The binder covered a patch of β-sheet on an Smr domain-containing protein from the Bacteroidota/Chlorobiota group. There the target's strands presented aromatic Tyr43, Trp83 and Tyr88, aliphatic Ala82, Leu90 and Ala92, and charged Arg45 and Asp81, with Thr42, Ala85 and Asp86 in adjoining loops.

Target sequence: MPYPRLEDDGTTVVLDLHGASVADALALARATLREAARRGRTYVRFIHGGSARRDAYRPGTIRQALHAWLDGRTAEAPIADAWRADGYLLLALTLPSHTDPTPIRLRDVQP

The starting design, a 64-residue minibinder, met this surface mainly through helices 1 and 3.

Starting sequence: MSRIDRYLEEESRKKLTLESAKEFFRELRELAEEEGMPEEDYKRGFRIHTMAQLSKEIIEEVLS

Predicted structure:
């Protein structure tokens, strides 16, 4: 299983959370959203895997934790919209007025 | 991952023009309606996935 990976092209931050514990995935997702907003990204995509059918039988998944976070308050950044796909969660942030072109790296969102 | 979600992700990563966006939406509609996804939902999916590349005005023209 792949360990967490982060890619950032200046518009979209993709965080692949396969293989992380639920607690670690949520912590990484929160930090990534905060950093994406700070650097003026348009999207954050969390890849968590699983299908809606399969996840219905397996409580405590990364998908479920991310959805619960989104259903609550995402204090890390204002979210303009979200798409809850079968294998990923896409967050659209409020369009930035300024963009920092320096790519976000995984170490920037880890403790 | 569903065919619709994979299609949204893959096509939105390509360079979009007005013409290619119209083709993208036409194919998305076909896929989504075949699987019974409501029009409101796949239009919303299109808007979200294309807003970084396309102005709101162009998006609504494609969806009209």
């Amino acid at each position: 299983m792949p360990y967490p990976r982060l890619e950032d092209d200046g518009t979209t931050v993709v965080l692949d959370l396969h293989g992380a514990s639920v607690a670690d995935a949520l912590a990484l997702a929160r930090a990534t959203l905060r950093e994406a907003a700070r650097r003026g990204r348009t999207y954050v995509r969390f890849i968590h895997g699983g299908s809606a059918r399969r996840d219905a039988y397996r409580p405590g998944t990364i998908r479920q934790a991310l959805h619960a976070w989104l259903d609550g308050r995402t204090a890390e950044a204002p979210i303009a919209d979200a798409w809850r796909a079968d294998g990923y969660l896409l967050l659209a942030l409020t369009l930035p007025s300024h963009t920092d072109p320096t790519p976000i790296r995984l170490r920037d969102v880890q403790p | 991952m569903s065919r619709i979600d994979r299609y949204l992700e893959e096509e939105s990563r390509k360079k979009l023009t007005l013409e290619s966006a119209k083709e993208f939406f036409r194919e998305l509609r076909e896929l989504a309606e075949e699987e019974g996804m409501p029009e409101e939902d796949y239009k919303r999916g299109f808007r979200i996935h294309t807003m970084a590349q396309l102005s709101k005005e162009i998006i609504e023209e494609v969806l009209s």

All structures and effects of sequence changes were computed rather than measured. Each mutant was made from, and compared with, the current lead, initially the starting design.

The first mutant was Glu9→Leu/Thr50→Tyr. Binder Glu9 had rested against the target's Arg45 and Tyr88, while Thr50 grazed target Tyr43. Predicted binding fell sharply, and no reliable complex emerged. Leucine may have been a poor neighbour for arginine, or tyrosine too bulky.

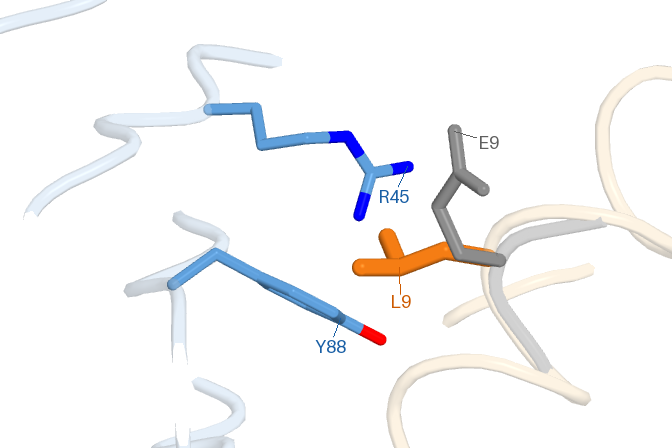
Glu9→Leu laid onto the lead's pose near target Arg45 and Tyr88, with the old side chain gray, the new one orange and target residues blue. In every panel, a dashed line is a polar contact in that particular model; the discussion ignores those that don't recur across predictions.

Ile48→Val/Met51→Leu altered two helix 3 residues that made backbone hydrogen bonds with target Tyr43. Ile48 also lay against the target's Asp81 and Trp83, and Met51 against Tyr43 and Ala92. The modelled interaction weakened greatly, leaving the binder's placement uncertain. Both changes conserved hydrophobicity, suggesting that length and shape mattered.

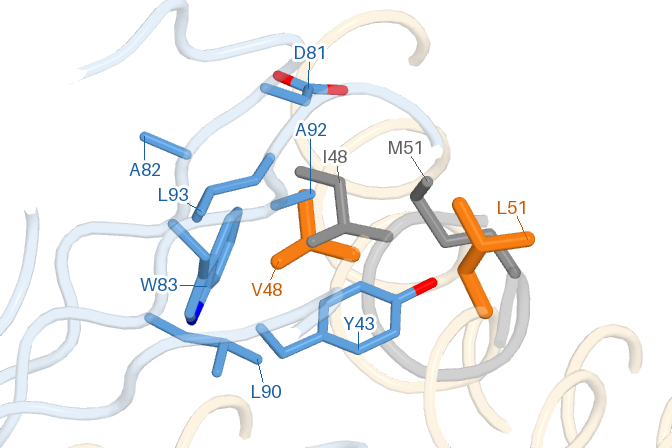
Ile48→Val/Met51→Leu near target Tyr43, Asp81, Trp83 and Ala92.

In Asp5→Ile/Arg44→His, binder Asp5 had hydrogen-bonded to the target's Trp83, Asp86 backbone and, through a backbone contact, Tyr88, while touching Ala85. Arg44 had formed a salt bridge with target Asp81 and a hydrogen bond to the Ala82 backbone. This mutant behaved as a far poorer binder in the prediction, without a settled pose. Isoleucine's side chain cannot hydrogen-bond, and short, mostly neutral histidine probably could not replace arginine.

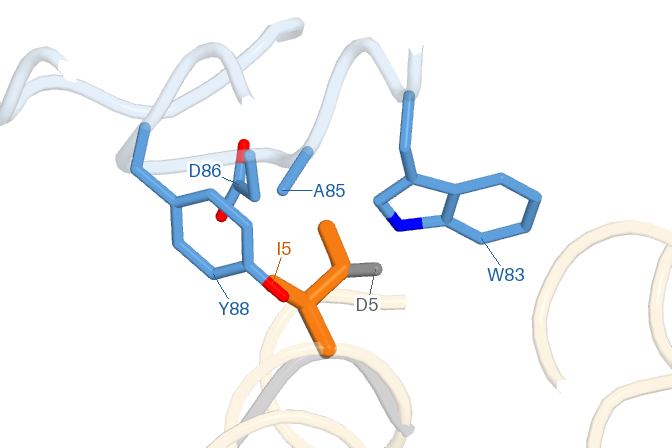
Asp5→Ile laid onto the lead's pose near target Trp83, Ala85, Asp86 and Tyr88.

Asp5→Val/Ile48→Met changed the same aspartate and the isoleucine, both neighbours of target Trp83. Computed binding deteriorated severely, and the complex was poorly defined. Valine lacked the carboxylate's hydrogen bonds, while flexible methionine may have fitted less snugly than branched isoleucine.

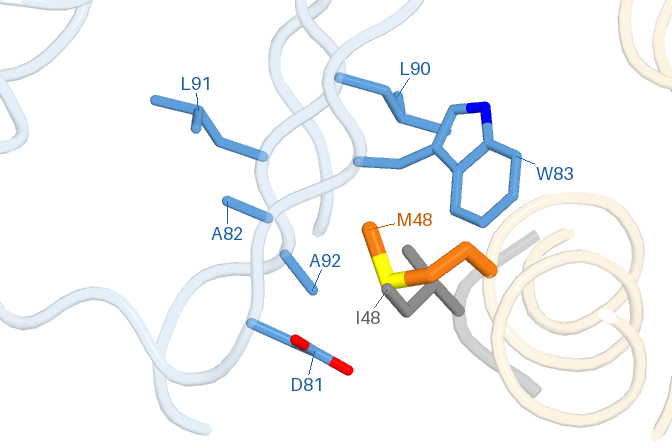
Ile48→Met near target Asp81, Ala82, Trp83 and Leu90.

Gly45→Asp/Ala52→Met enlarged two small binder residues. Gly45 had brushed target Trp83; Ala52 had nestled against the target's Thr42 and Tyr43, with a backbone hydrogen bond to the latter. Per the model, binding dropped steeply, with no dependable pose. Either side chain might have crowded a close approach to the sheet.

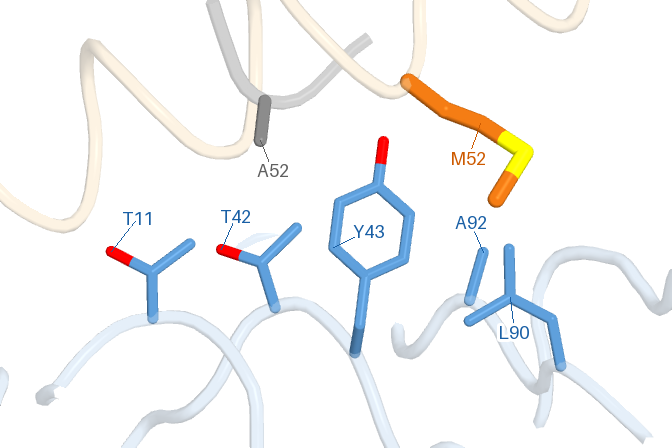
Ala52→Met laid onto the lead's pose near target Thr42, Tyr43 and Ala92.

Asp5→Val/Leu8→Val replaced helix 1's hydrogen-bonding aspartate and the leucine leaning on target Trp83. The predicted interaction became much weaker, and the binder could not be placed reliably. Valine offers neither aspartate's polarity nor leucine's reach, and is less suited to helices.

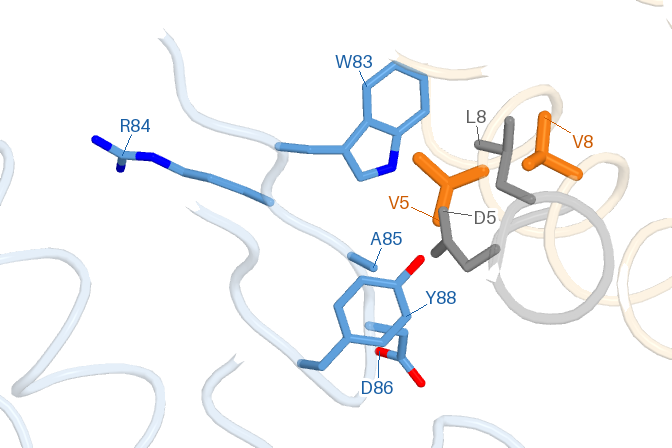
Asp5→Val/Leu8→Val near target Trp83, Ala85, Asp86 and Tyr88.

Met1→Phe/Ile48→Ala involved the binder's N-terminal residue, which touched target Tyr88, and the isoleucine over target Asp81 and Trp83. The mutant was modelled as a severely compromised binder of uncertain orientation. Alanine plausibly left a gap beside the tryptophan, although phenylalanine's share was unknown.

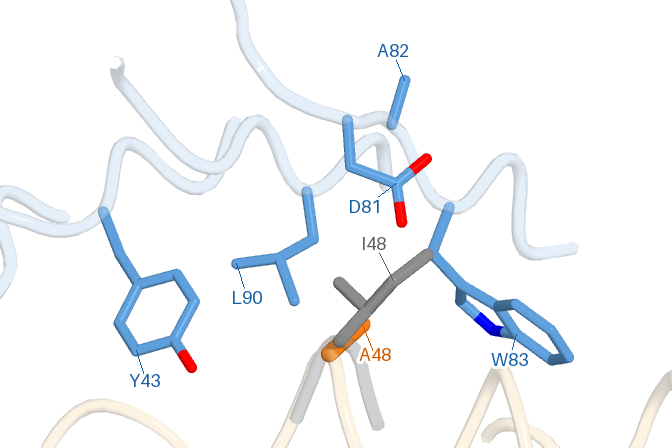
Ile48→Ala near target Tyr43, Asp81 and Trp83.

Next came His49→Lys/Met51→Gln. Binder His49 had contacted the target's Trp83 and Leu90, hydrogen-bonded to Tyr88 and made a backbone hydrogen bond with Tyr43; Met51 had covered Tyr43 and Ala92. Expected binding was far below the current lead's, and no clear complex formed. A charged chain and an amide probably suited this largely nonpolar patch poorly.

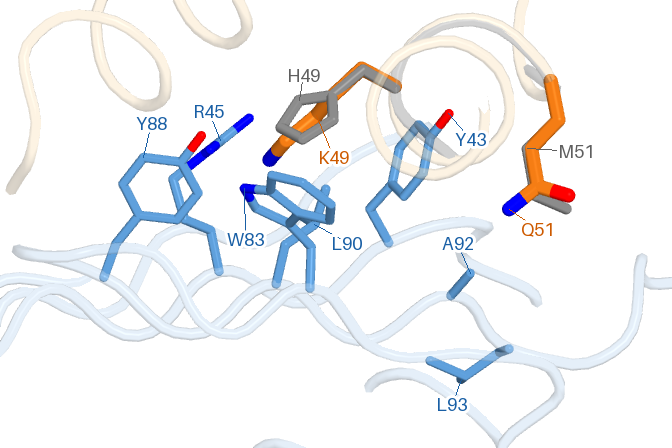
His49→Lys/Met51→Gln laid onto the lead's pose near target Tyr43, Trp83, Tyr88, Leu90 and Ala92.

Glu9→Lys/Ile48→Arg put positive charges at the binder positions facing target Arg45 and Tyr88, and target Asp81 and Trp83, respectively. Computed binding moved far downward, again without a trustworthy pose. Lysine may have repelled target Arg45, and arginine, despite the nearby aspartate, may have lacked isoleucine's compact fit.

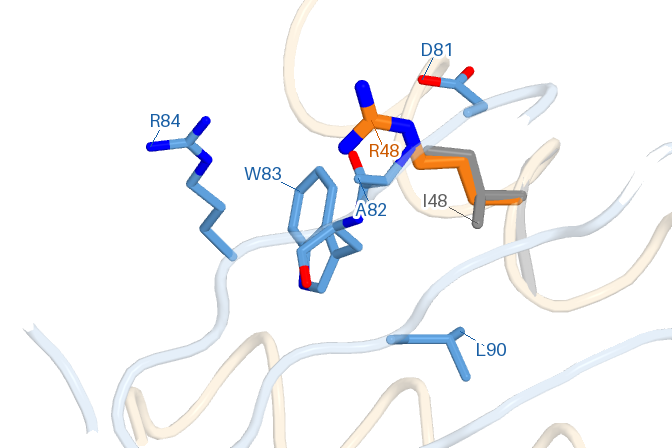
Ile48→Arg laid onto the lead's pose near target Asp81, Ala82 and Trp83.

In Ser2→Pro/Asp41→Glu, binder Ser2 had made a backbone hydrogen bond with target Asp86, and Asp41 had only skimmed target Trp83. With these changes, the predicted interaction strengthened, and the mutant became the current lead. Pro2 rested against Asp86 without the hydrogen bond, Glu41 settled against Trp83, and binder Met1 left target Tyr88. Glutamate's extra methylene may have improved its reach to the ring, though neither change was tested alone.

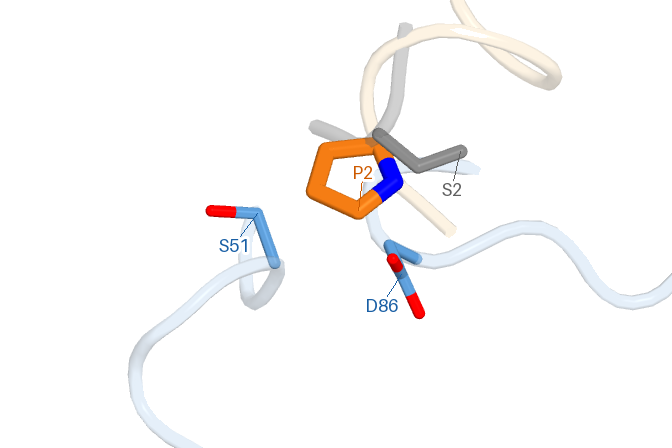
Ser2→Pro near target Ser51 and Asp86.

Glu9→Gly/Arg44→Lys altered the binder's contact with target Arg45 and Tyr88, and its links to target Asp81 and Ala82. The mutant was predicted to be a much weaker binder. Gly9 scarcely reached either neighbour; Lys44 kept the salt bridge but lost the hydrogen bond to the Ala82 backbone. Lysine's single amino group apparently could not do both jobs, and glycine may also have loosened helix 1.

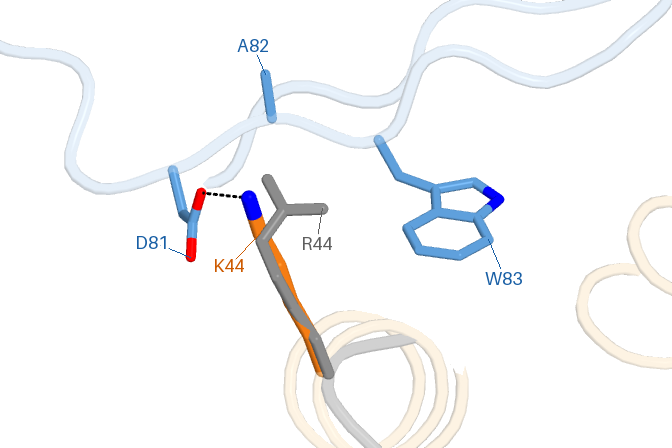
Arg44→Lys near target Asp81, Ala82 and Trp83.

Leu8→Gln/Ser12→Leu replaced the leucine against target Trp83 and a binder serine with no persistent target contact. Modelled binding deteriorated greatly, and the pose became uncertain. A new leucine one turn along apparently did not compensate for a polar residue beside the tryptophan, and may itself have interfered.

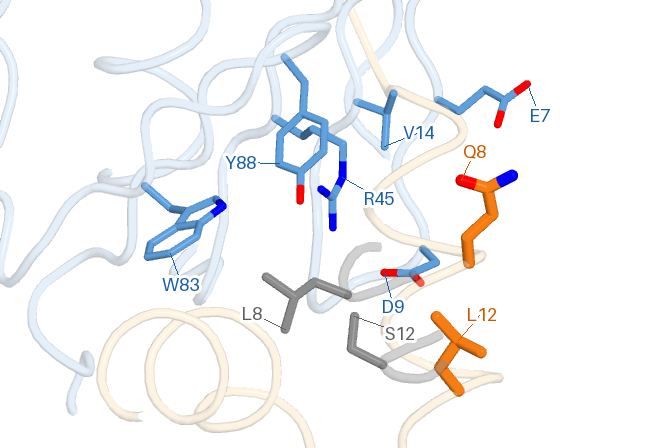
Leu8→Gln/Ser12→Leu laid onto the lead's pose near target Arg45, Trp83 and Tyr88.

Glu41→Gln/Arg44→Gln neutralised the binder's glutamate on target Trp83 and its arginine bridging target Asp81 and Ala82. Per the model, binding declined. Gln41 still lay against Trp83, whereas Gln44 offered Asp81 only a hydrogen bond and lost Ala82. The contacts pointed to position 44 as the likelier cause.

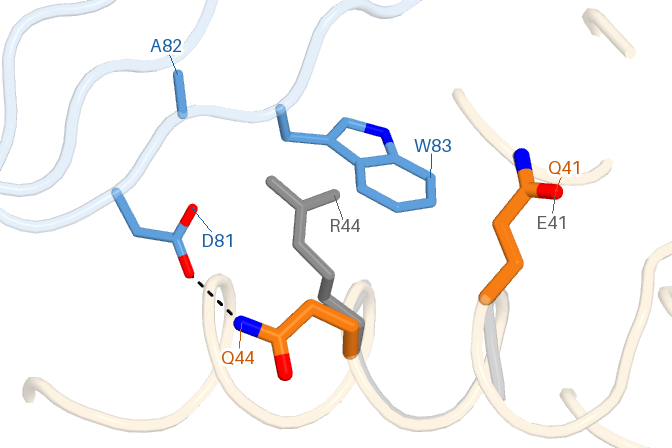
Glu41→Gln/Arg44→Gln near target Asp81, Ala82 and Trp83.

Pro2→Ser/His49→Phe restored the original serine where proline had touched target Asp86, and replaced the histidine among the target's Tyr43, Trp83, Tyr88 and Leu90. The computed interaction grew stronger, making this mutant the current lead, with Glu41 retained. Ser2 only grazed Asp86. Phe49 kept the backbone bond with Tyr43 and the contacts with Trp83 and Leu90, but gave up the hydrogen bond to Tyr88. Binder Glu9 now hydrogen-bonded to that tyrosine and formed a salt bridge with target Arg45, and binder Arg44 lay closer against Asp81. Meanwhile, binder Asp5 lost its backbone bond with Tyr88, and Ala52 its contact with Thr42. A nonpolar ring probably suited Trp83 and Leu90 better, though the paired reversion prevented sole credit.

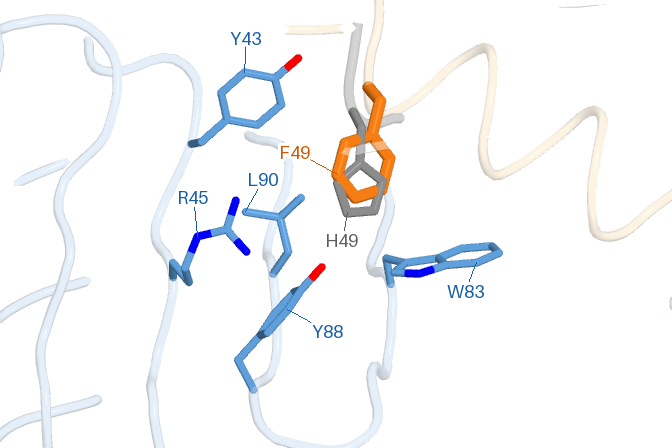
His49→Phe near target Tyr43, Arg45, Trp83, Tyr88 and Leu90.

Asp5→Glu/Tyr7→Leu lengthened the aspartate held against the target's Trp83, Ala85 and Asp86, and replaced a binder tyrosine with no lasting target contact. The prediction showed a badly compromised binder with no secure placement. Glutamate may have overshot the hydrogen-bonding geometry despite keeping the charge, or losing the tyrosine may have disturbed the binder's fold.

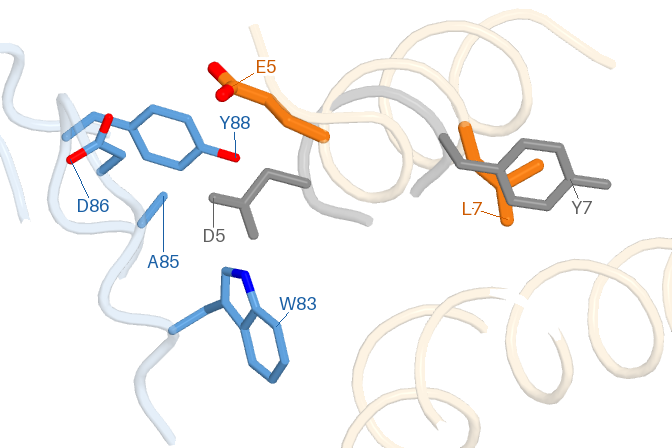
Asp5→Glu/Tyr7→Leu laid onto the lead's pose near target Trp83, Ala85, Asp86 and Tyr88.

Leu8→Arg/Glu9→Ile changed the leucine on target Trp83 and the glutamate bonded to target Arg45 and Tyr88. Predicted binding fell far below the current lead's. Arg8 and Ile9 touched the same neighbours, but position 9's salt bridge and hydrogen bond were gone. Binder Asp5 also lost Trp83, Ala85 and Asp86 and came to lie against Tyr88, while Ala52 regained target Thr42. Surface contact apparently could not replace helix 1's polar bonds.

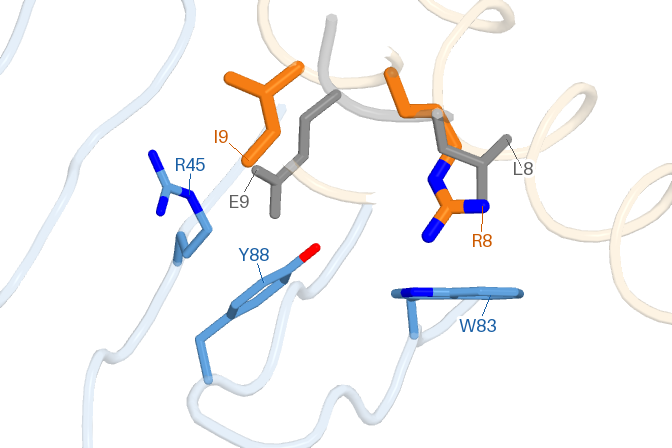
Leu8→Arg/Glu9→Ile near target Arg45, Trp83 and Tyr88.

The best design overall therefore differed from the start by Asp41→Glu/His49→Phe. It had a confidently modelled interface and far better predicted binding than the starting design.

Final sequence: MSRIDRYLEEESRKKLTLESAKEFFRELRELAEEEGMPEEEYKRGFRIFTMAQLSKEIIEEVLS

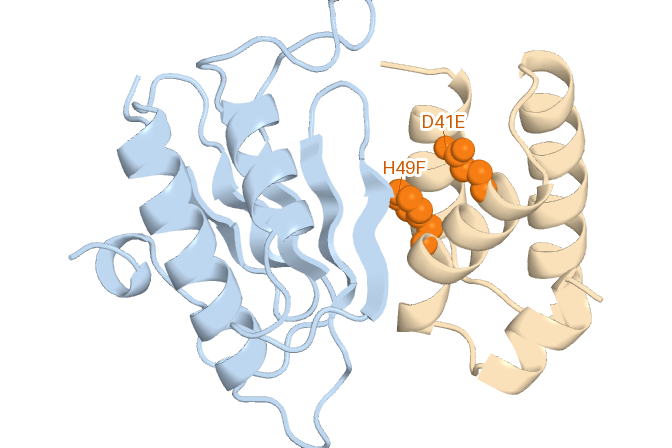
The final complex, with the target pale blue, the binder pale orange and side chains differing from the start as orange spheres.

The predictions favored a binder that surrounded target Trp83 with nonpolar surface: Leu8, Met37, Ile48, the methylenes of Glu41 and Arg44, and an aromatic Phe49 that also reached target Leu90. Binder Met51 and a small Ala52 fitted beside target Tyr43, which made backbone hydrogen bonds with binder positions 48, 49 and 52. Around this core, they favored a short acid at position 5 for the target's Trp83 and Asp86 backbone, glutamate at 9 for Arg45 and Tyr88, and arginine at 44 for both Asp81 and the Ala82 backbone. Position 2 appeared more tolerant.

Because changes came in pairs, individual contributions remained inferences. Still, the predictions argued against removing those charges, reshaping Ile48, putting polar residues at 8 or 51, or enlarging 45 and 52, and even conservative replacements of Asp5, Arg44 and Ile48 appeared only in mutants predicted to bind far more weakly.